The target is a cystatin-B-like protein from the red-bellied piranha, Pygocentrus nattereri. Its binding site spans a helix bearing arginines, strands that mix lysines with nonpolar residues, and loops that carry polar side chains and a tryptophan.

The target sequence is: MTTMCSRPNTANQNIQTYCDEVKPRVDSRTGKTHDVFIAKTYITKPGDQTVYLVKVHVGGDTYYHVKLMKNPAALWNKAVLQSTQIGMKLNDPLQF

The starting design, a 93-residue minibinder, is: QSIEEEFDYVMEKLQSTMDKMLDILANMIKSGVPERIVKKAIRFFRRYLRRKIRRVRRRFPGYDEDTIADREEVMEENFDELEKMVKERAKQQ

Backbone model:
């Protein structure tokens, strides 16, 4: 019997780019300018648009879970922010 | 089911439509379609998407206006960039 492990994916440059594109909206909604905004891990949900839930390091031991949409095959349009969950810790699980 | 889930679904569908239209326009520019025709297509798609955004506002009155406004701003920025690309292409010809 093969054990199935559901694991978040390690963020890559594409995921960091999507996070950078939505960062101004995250800053606006939180009322804070984030000097540290580094994508660490993510999970996806398929659909008409791929939805990404990204664990983003914002400094110290504080993380956000940032939900955004992007069609990676559509190179023209930028990622768009759906929601931000603040006050997360490194080991808080990513969950849709 | 919930208003949040319904709103997220509608906004996902809106974004999918925007993506498809932006891809069509980018391909027209890349393929050398005359500037006059590309500008007309840009204006048409822009008006269409503005109408769709108004319908979303009417369907969710007073709900999460910040997200709707953010999405509208991103849409307008994308269309402004397409117009810029058309102008830059024309200067090179």
């Amino acid at each position: 019997m093969t054990t199935m492990c559901s694991r978040p994916n390690t963020a890559n440059q594409n995921i960091q780019t999507y996070c950078d594109e939505v960062k101004p909206r995250v800053d606006s909604r939180t009322g804070k300018t984030h000097d540290v905004f580094i994508a660490k891990t993510y999970i996806t949900k398929p659909g008409d648009q791929t939805v990404y839930l990204v664990k983003v390091h914002v400094g110290g031991d504080t993380y956000y879970h940032v939900k955004l949409m992007k069609n990676p095959a559509a190179l023209w349009n930028k990622a768009v922010l759906q929601s931000t969950q603040i006050g997360m810790k490194l080991n808080d699980p990513l969950q849709f | 089911q919930s208003i949040e889930e319904e709103f997220d679904y509608v906004m996902e569908k809106l974004q999918s439509t925007m993506d498809k239209m932006l891809d069509i326009l980018a391909n027209m520019i890349k393929s050398g379609v005359p500037e006059r025709i590309v500008k007309k297509a840009i204006r048409f798609f822009r008006r269409y998407l503005r109408r769709k955004i108004r319908r979303v506002r009417r369907r969710f009155p007073g709900y999460d206006e910040d997200t709707i406004a953010d999405r509208e701003e991103v849409m307008e920025e994308n269309f402004d960039e397409l117009e810029k690309m058309v102008k830059e292409r024309a200067k090179q010809q």

The binder meets the site with its first and third helices. All structures and outcomes below are computational predictions, and none has been measured in an experiment. Each round alters the current lead, the best design so far, and is compared with it.

Round one is Arg71Phe, in the binder's third helix, where the arginine rests against the target's Val80. Predicted affinity decreases, and the model cannot place the binder reliably. A rigid ring may fit less well here than a flexible chain with a polar tip. The arginine stays.

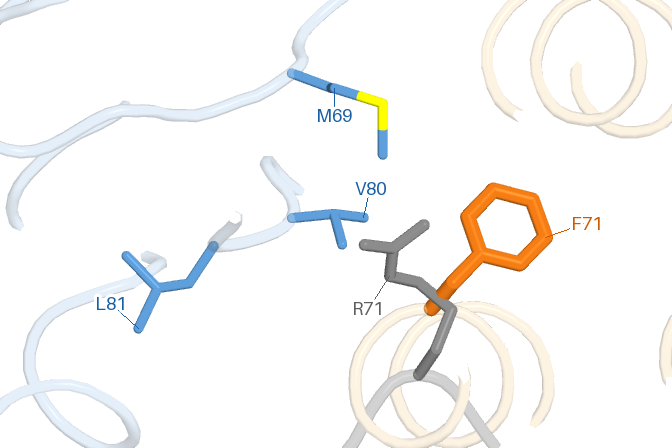
Arg71Phe is shown near the target's Met69, Val80 and Leu81, with the old side chain gray, the new one orange and target residues blue. Each close-up shows one of several predicted models, with close polar atoms joined by dashes; a bond that most other predictions lack is treated as absent in the text.

Round two, Thr67Tyr, replaces a third-helix threonine that hydrogen-bonds to the target's Arg29. The variant is predicted to bind more weakly and is dropped. Its placement is uncertain, but tyrosine probably holds its hydroxyl too far out to stand in for threonine's.

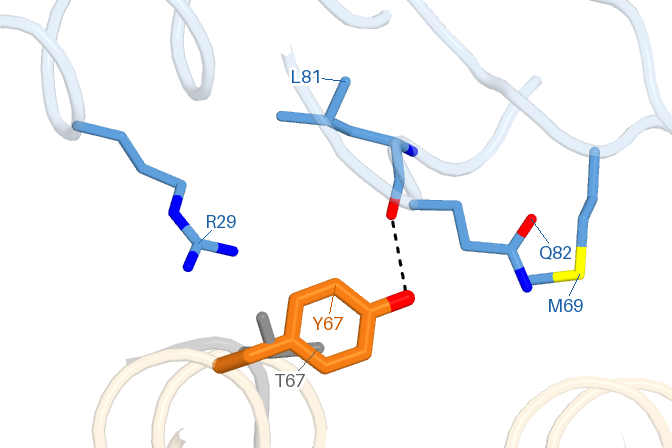
Thr67Tyr is shown with the target's Arg29, Met69, Leu81 and Gln82.

Round three turns to the first helix with Asp8Glu, where the aspartate lies against the target's Gln82. Predicted affinity increases sharply. Glu8 forms salt bridges with the target's Lys45 and Lys67, likely because an extra methylene brings the charge within reach. The binder's Thr67 and Arg71 also gain hydrogen bonds to the target's Gln82. This becomes the current lead.

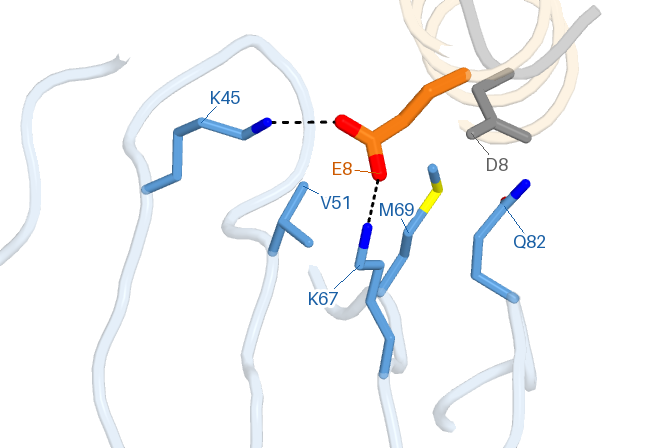
Asp8Glu is shown with the target's Lys45, Val51, Lys67, Met69 and Gln82.

Round four tries Asp66Leu, at a third-helix position that only grazes the target's Arg29. Predicted binding is greatly reduced, and the swap is set aside. Leucine grazes Arg29 too, while the binder's Glu8 loses its bridge to the target's Lys45 and the binder's Glu12 loses some loop contacts. Nothing at position 66 itself explains the drop.

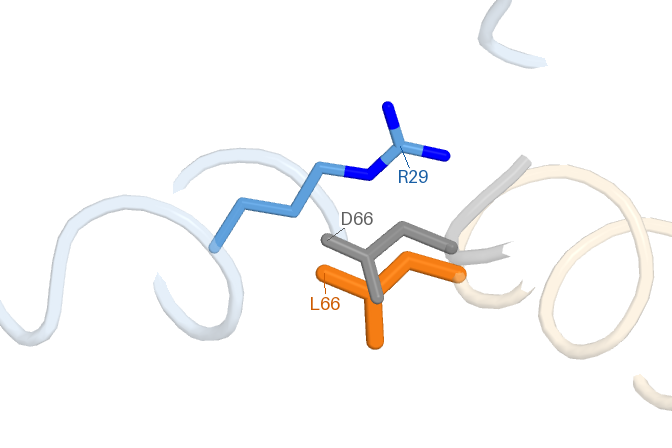
Asp66Leu is shown beside the target's Arg29.

In round five, Lys13Tyr replaces a first-helix lysine that lies along the target's Asp48 and pairs with its charge. The swap is predicted to be very harmful, and no dependable complex emerges. Neutral tyrosine cannot form that salt bridge, which may account for the result. The lysine stays.

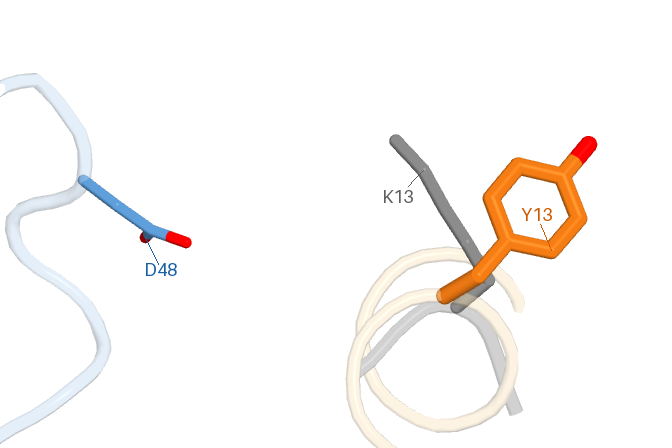
Lys13Tyr is shown beside the target's Asp48.

Round six, Glu77Phe, changes a third-helix glutamate that forms a salt bridge with the target's Arg25. Predicted affinity decreases steeply, so the glutamate remains. The binder's position is left uncertain, but an aromatic ring seems a poor substitute for a negative charge opposite this arginine.

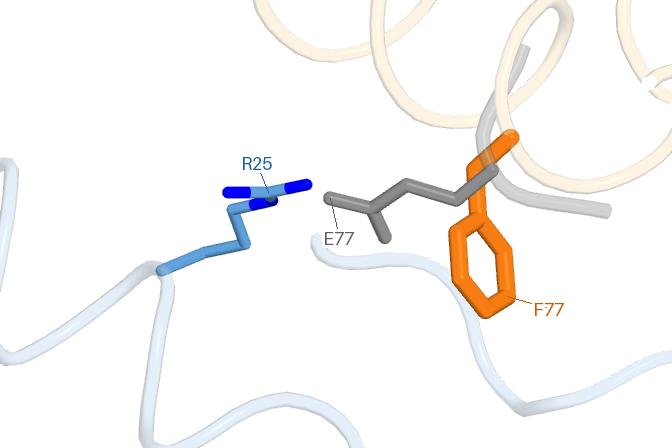
Glu77Phe is shown beside the target's Arg25.

Round seven is Leu82Phe, farther along the third helix, where the leucine leans on the target's Trp76. This design is predicted to bind much more weakly and is discarded. Phenylalanine still meets Trp76, but the binder's Glu8 loses the target's Lys45, and its Arg71 loses the hydrogen bond to the target's Gln82. The larger ring may shift the whole binder.

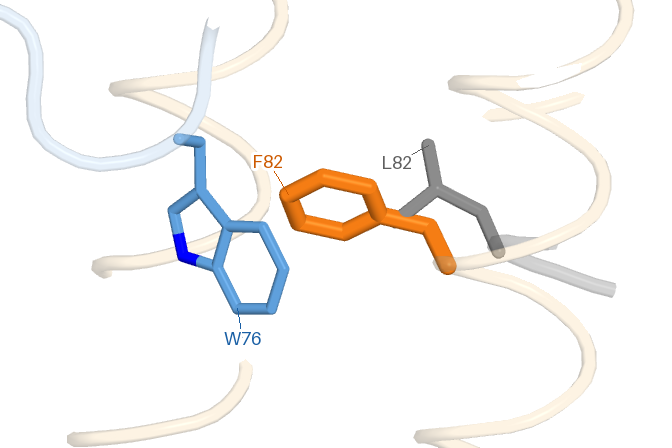
Leu82Phe is shown beside the target's Trp76.

Round eight, Glu8Ala, replaces the glutamate paired with the target's Lys45 and Lys67. Predicted binding is severely reduced, and the model finds no convincing arrangement. Together with round three, this suggests that position 8 needs both negative charge and reach. Glu8 is retained.

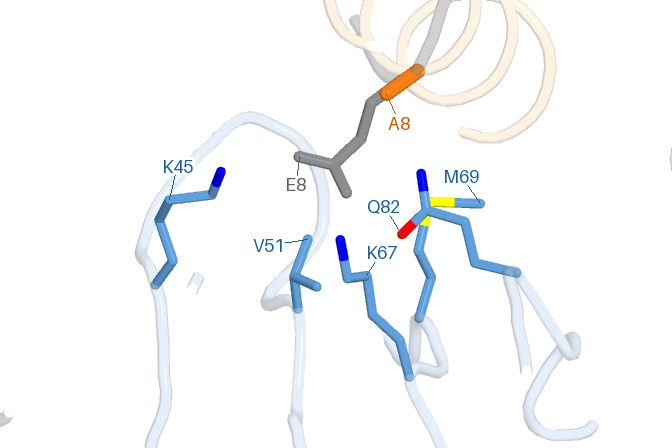
Glu8Ala is shown with the target's Lys45, Val51, Lys67, Met69 and Gln82.

Round nine makes the first-helix swap Glu12Ile. The glutamate touches the target's Gly47, Asp48, Gln49 and Met69, and hydrogen-bonds to the backbone of Asp48 and Gln49. Predicted affinity increases. Isoleucine gives up those bonds and nestles against the target's Gln49, Val51 and Met69. A branched hydrocarbon plausibly suits this partly nonpolar patch, and it also removes a negative charge next to Asp48. Ile12 joins the current lead.

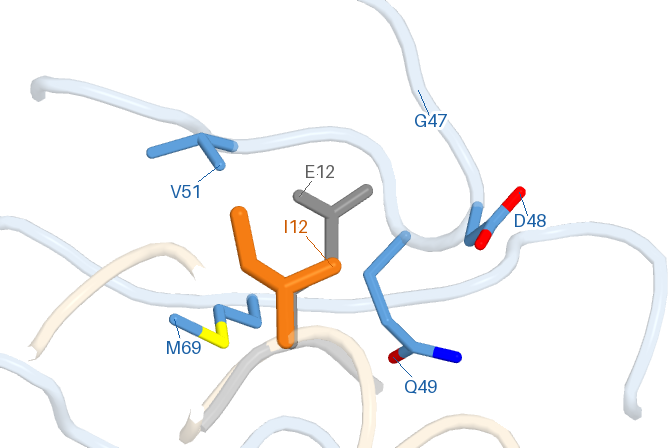
Glu12Ile is shown with the target's Gly47, Asp48, Gln49, Val51 and Met69.

Round ten tests Asp23Asn, where the first helix brushes the target's Ala74, Trp76 and Asn77. Predicted binding is essentially unchanged. The asparagine makes no lasting contact, so the charge here appears to matter little in this design. The current lead keeps Asp23.

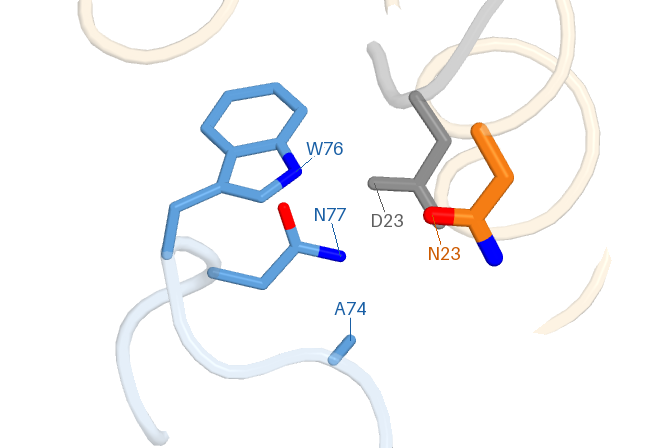
Asp23Asn is shown near the target's Ala74, Trp76 and Asn77.

Round eleven, Asp64Gln, alters a binder loop residue at the fringe of the target's Arg29 and Gln82. The swap is predicted to be harmless but brings no clear gain, and is not adopted. Glutamine only skims the target's Gln82, as fits a peripheral position.

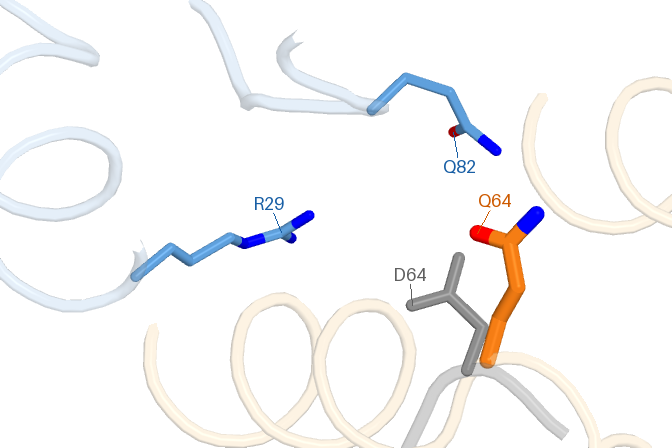
Asp64Gln is shown near the target's Arg29 and Gln82.

Round twelve is Ala26Ile, at a first-helix alanine with no consistent target contact. The design is predicted to bind more tightly. Isoleucine reaches the target's Trp76, probably covering nonpolar surface that alanine is too short to touch. The swap is carried forward.

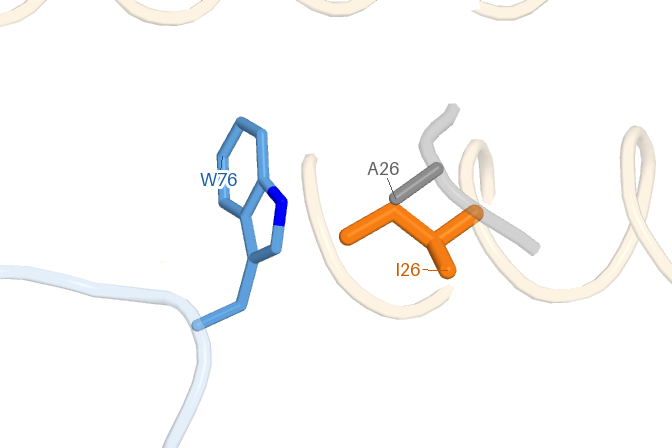
Ala26Ile is shown beside the target's Trp76.

Round thirteen tries Asp66Ala, on the aspartate that grazes the target's Arg29. Predicted affinity stays about level, and the current lead stands. Alanine is just as marginal a contact, which suggests that losing the charge is not what lies behind round four's result.

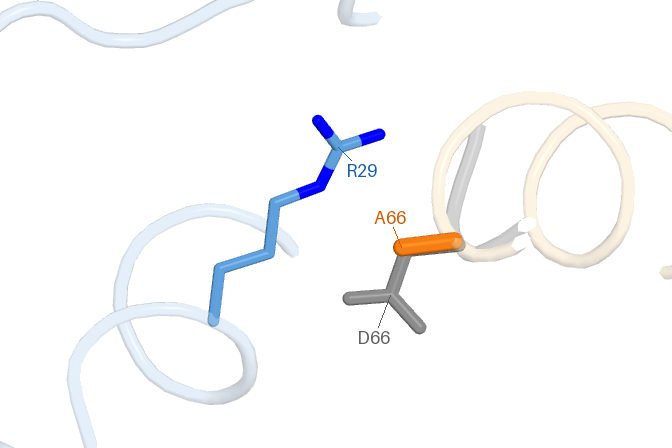
Asp66Ala is shown beside the target's Arg29.

Round fourteen is Arg71Met. By now the arginine lies on the target's Val80 and hydrogen-bonds to Gln82 and the backbone of Leu81. Predicted binding is greatly reduced. Methionine keeps the Val80 contact but not the bonds, and the binder's Ile12 slips off the target's Val51 and Met69. Since phenylalanine also fares worse, this position likely needs arginine's polar tip, and Arg71 stays.

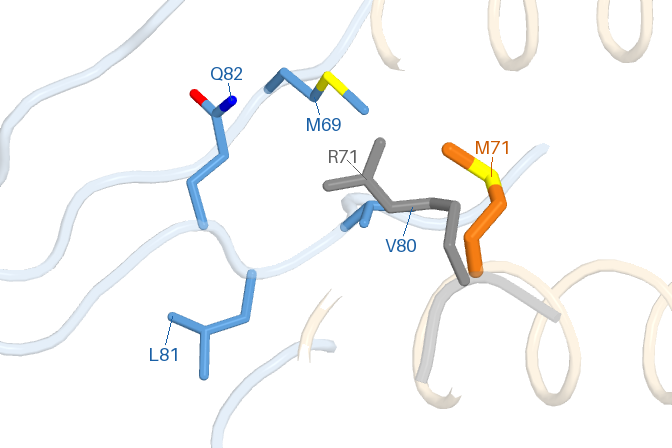
Arg71Met is shown with the target's Met69, Val80, Leu81 and Gln82.

Round fifteen combines Glu4Ala, Ile12Thr, Arg71Met and Asn78Met. In the current lead, Glu4 brushes the target's Lys67, Ile12 sits on Gln49, Val51 and Met69, Arg71 holds Val80, Leu81 and Gln82, and Asn78 skims Trp76. The set is predicted to be very harmful and is dropped. Ala4 loses touch, Thr12 makes only glancing contacts, and Met71 again lacks the hydrogen bonds, although Met78 settles against the target's Trp76, Asn77 and Lys78. Arg71Met could be enough to explain this, given round fourteen, but the other swaps cannot be judged separately.

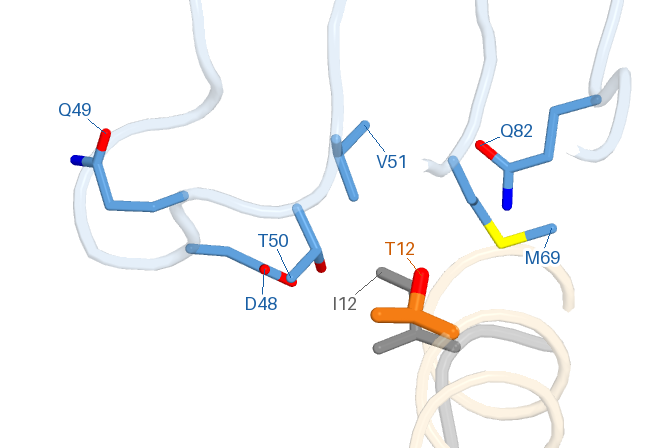
Ile12Thr is shown with the target's Asp48, Gln49, Thr50, Val51, Met69 and Gln82.

Round sixteen brings together Phe7Lys, Ile12Leu, Gln15Met and Leu82Ile. The binder's Phe7 and Leu82 lightly touch the target's Gln82 and Trp76, respectively. Ile12 occupies its patch around the target's Met69, and Gln15 lies against the target's Gln49 and Val80. Predicted affinity decreases sharply, and none of the swaps is kept. With no trustworthy complex to inspect, the loss cannot be traced to any one of them.

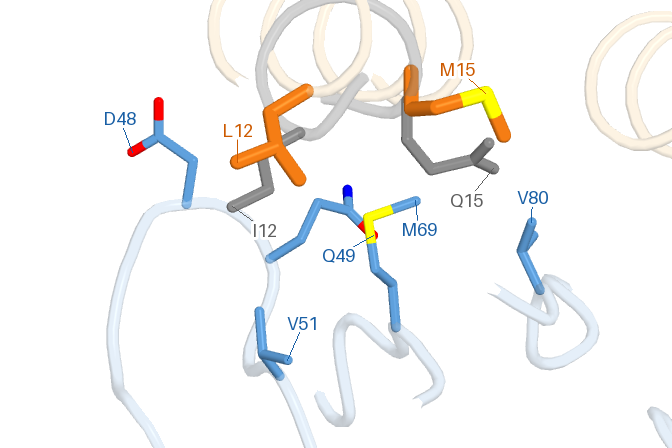
Ile12Leu and Gln15Met are shown with the target's Asp48, Gln49, Val51, Met69 and Val80.

Round seventeen combines Ser16Thr, Asp19Gln, Asp66Leu and Asn78Met. Beforehand, Ser16 skims the target's Asp48 and Gln49, Asp19 hydrogen-bonds to Gln49 and Asn77, Asp66 grazes Arg29, and Asn78 brushes Trp76. Predicted binding is improved, and the whole set is adopted.

Thr16 now rests on the target's Asp48 and hydrogen-bonds to Gln49. Gln19 keeps the bond to Gln49, touches Ala74 and bonds to the backbone of Trp76. The binder's Met78 and Met18 both close on that tryptophan, while Ile26 leaves it and Asp23 bonds to the backbone of the target's Leu75. A closer fit to the loops may explain the gain, but no single swap can be credited. Leu66, still marginal, is tolerated in this setting despite round four.

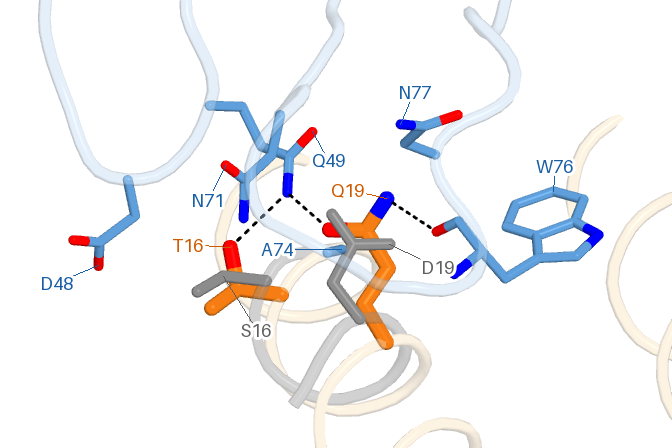
Asp19Gln and Ser16Thr are shown with the target's Asp48, Gln49, Asn71, Ala74, Trp76 and Asn77.

That design is the best overall. It carries Asp8Glu, Glu12Ile, Ser16Thr, Asp19Gln, Ala26Ile, Asp66Leu and Asn78Met, and is predicted to bind much more tightly than the start, with a confidently modelled interface.

Its sequence is: QSIEEEFEYVMIKLQTTMQKMLDILINMIKSGVPERIVKKAIRFFRRYLRRKIRRVRRRFPGYDELTIADREEVMEEMFDELEKMVKERAKQQ

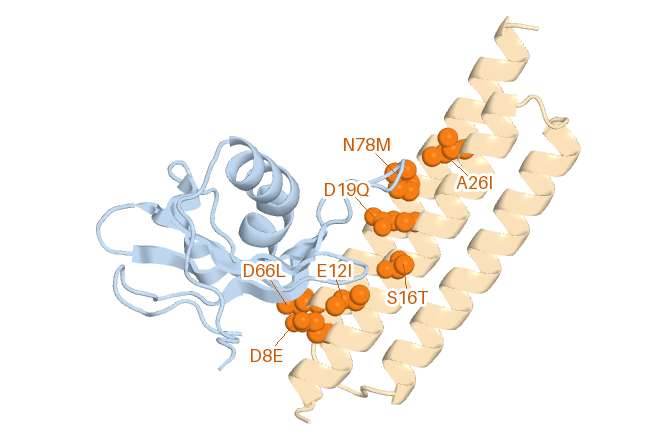
The final complex is shown with the target pale blue, the binder pale orange and the side chains that differ from the start as orange spheres.

For this target, the predictions favor matched charges around nonpolar contacts. On the binder's first helix, position 8 needs an acid long enough to reach the target's Lys45 and Lys67, and lysine suits position 13, near the target's Asp48. Isoleucine is favored at position 12, by the target's Met69, and at position 26, which ends up against the target's Leu75. The best design also places polar Thr16 and Gln19 by the target's Gln49 and surrounds the target's Trp76 with Met18, Leu22, Val74 and Met78, though these are not tested singly.

On the third helix, the predictions favor a small hydrogen-bonding residue at position 67 for the target's Arg29, arginine at 71 for the target's Val80 and Gln82, and glutamate at 77 for the target's Arg25. They argue against aromatic rings at binder positions 13, 67, 71, 77 and 82, against shortening Glu8, and against trading Arg71's hydrogen bonds for nonpolar contact alone.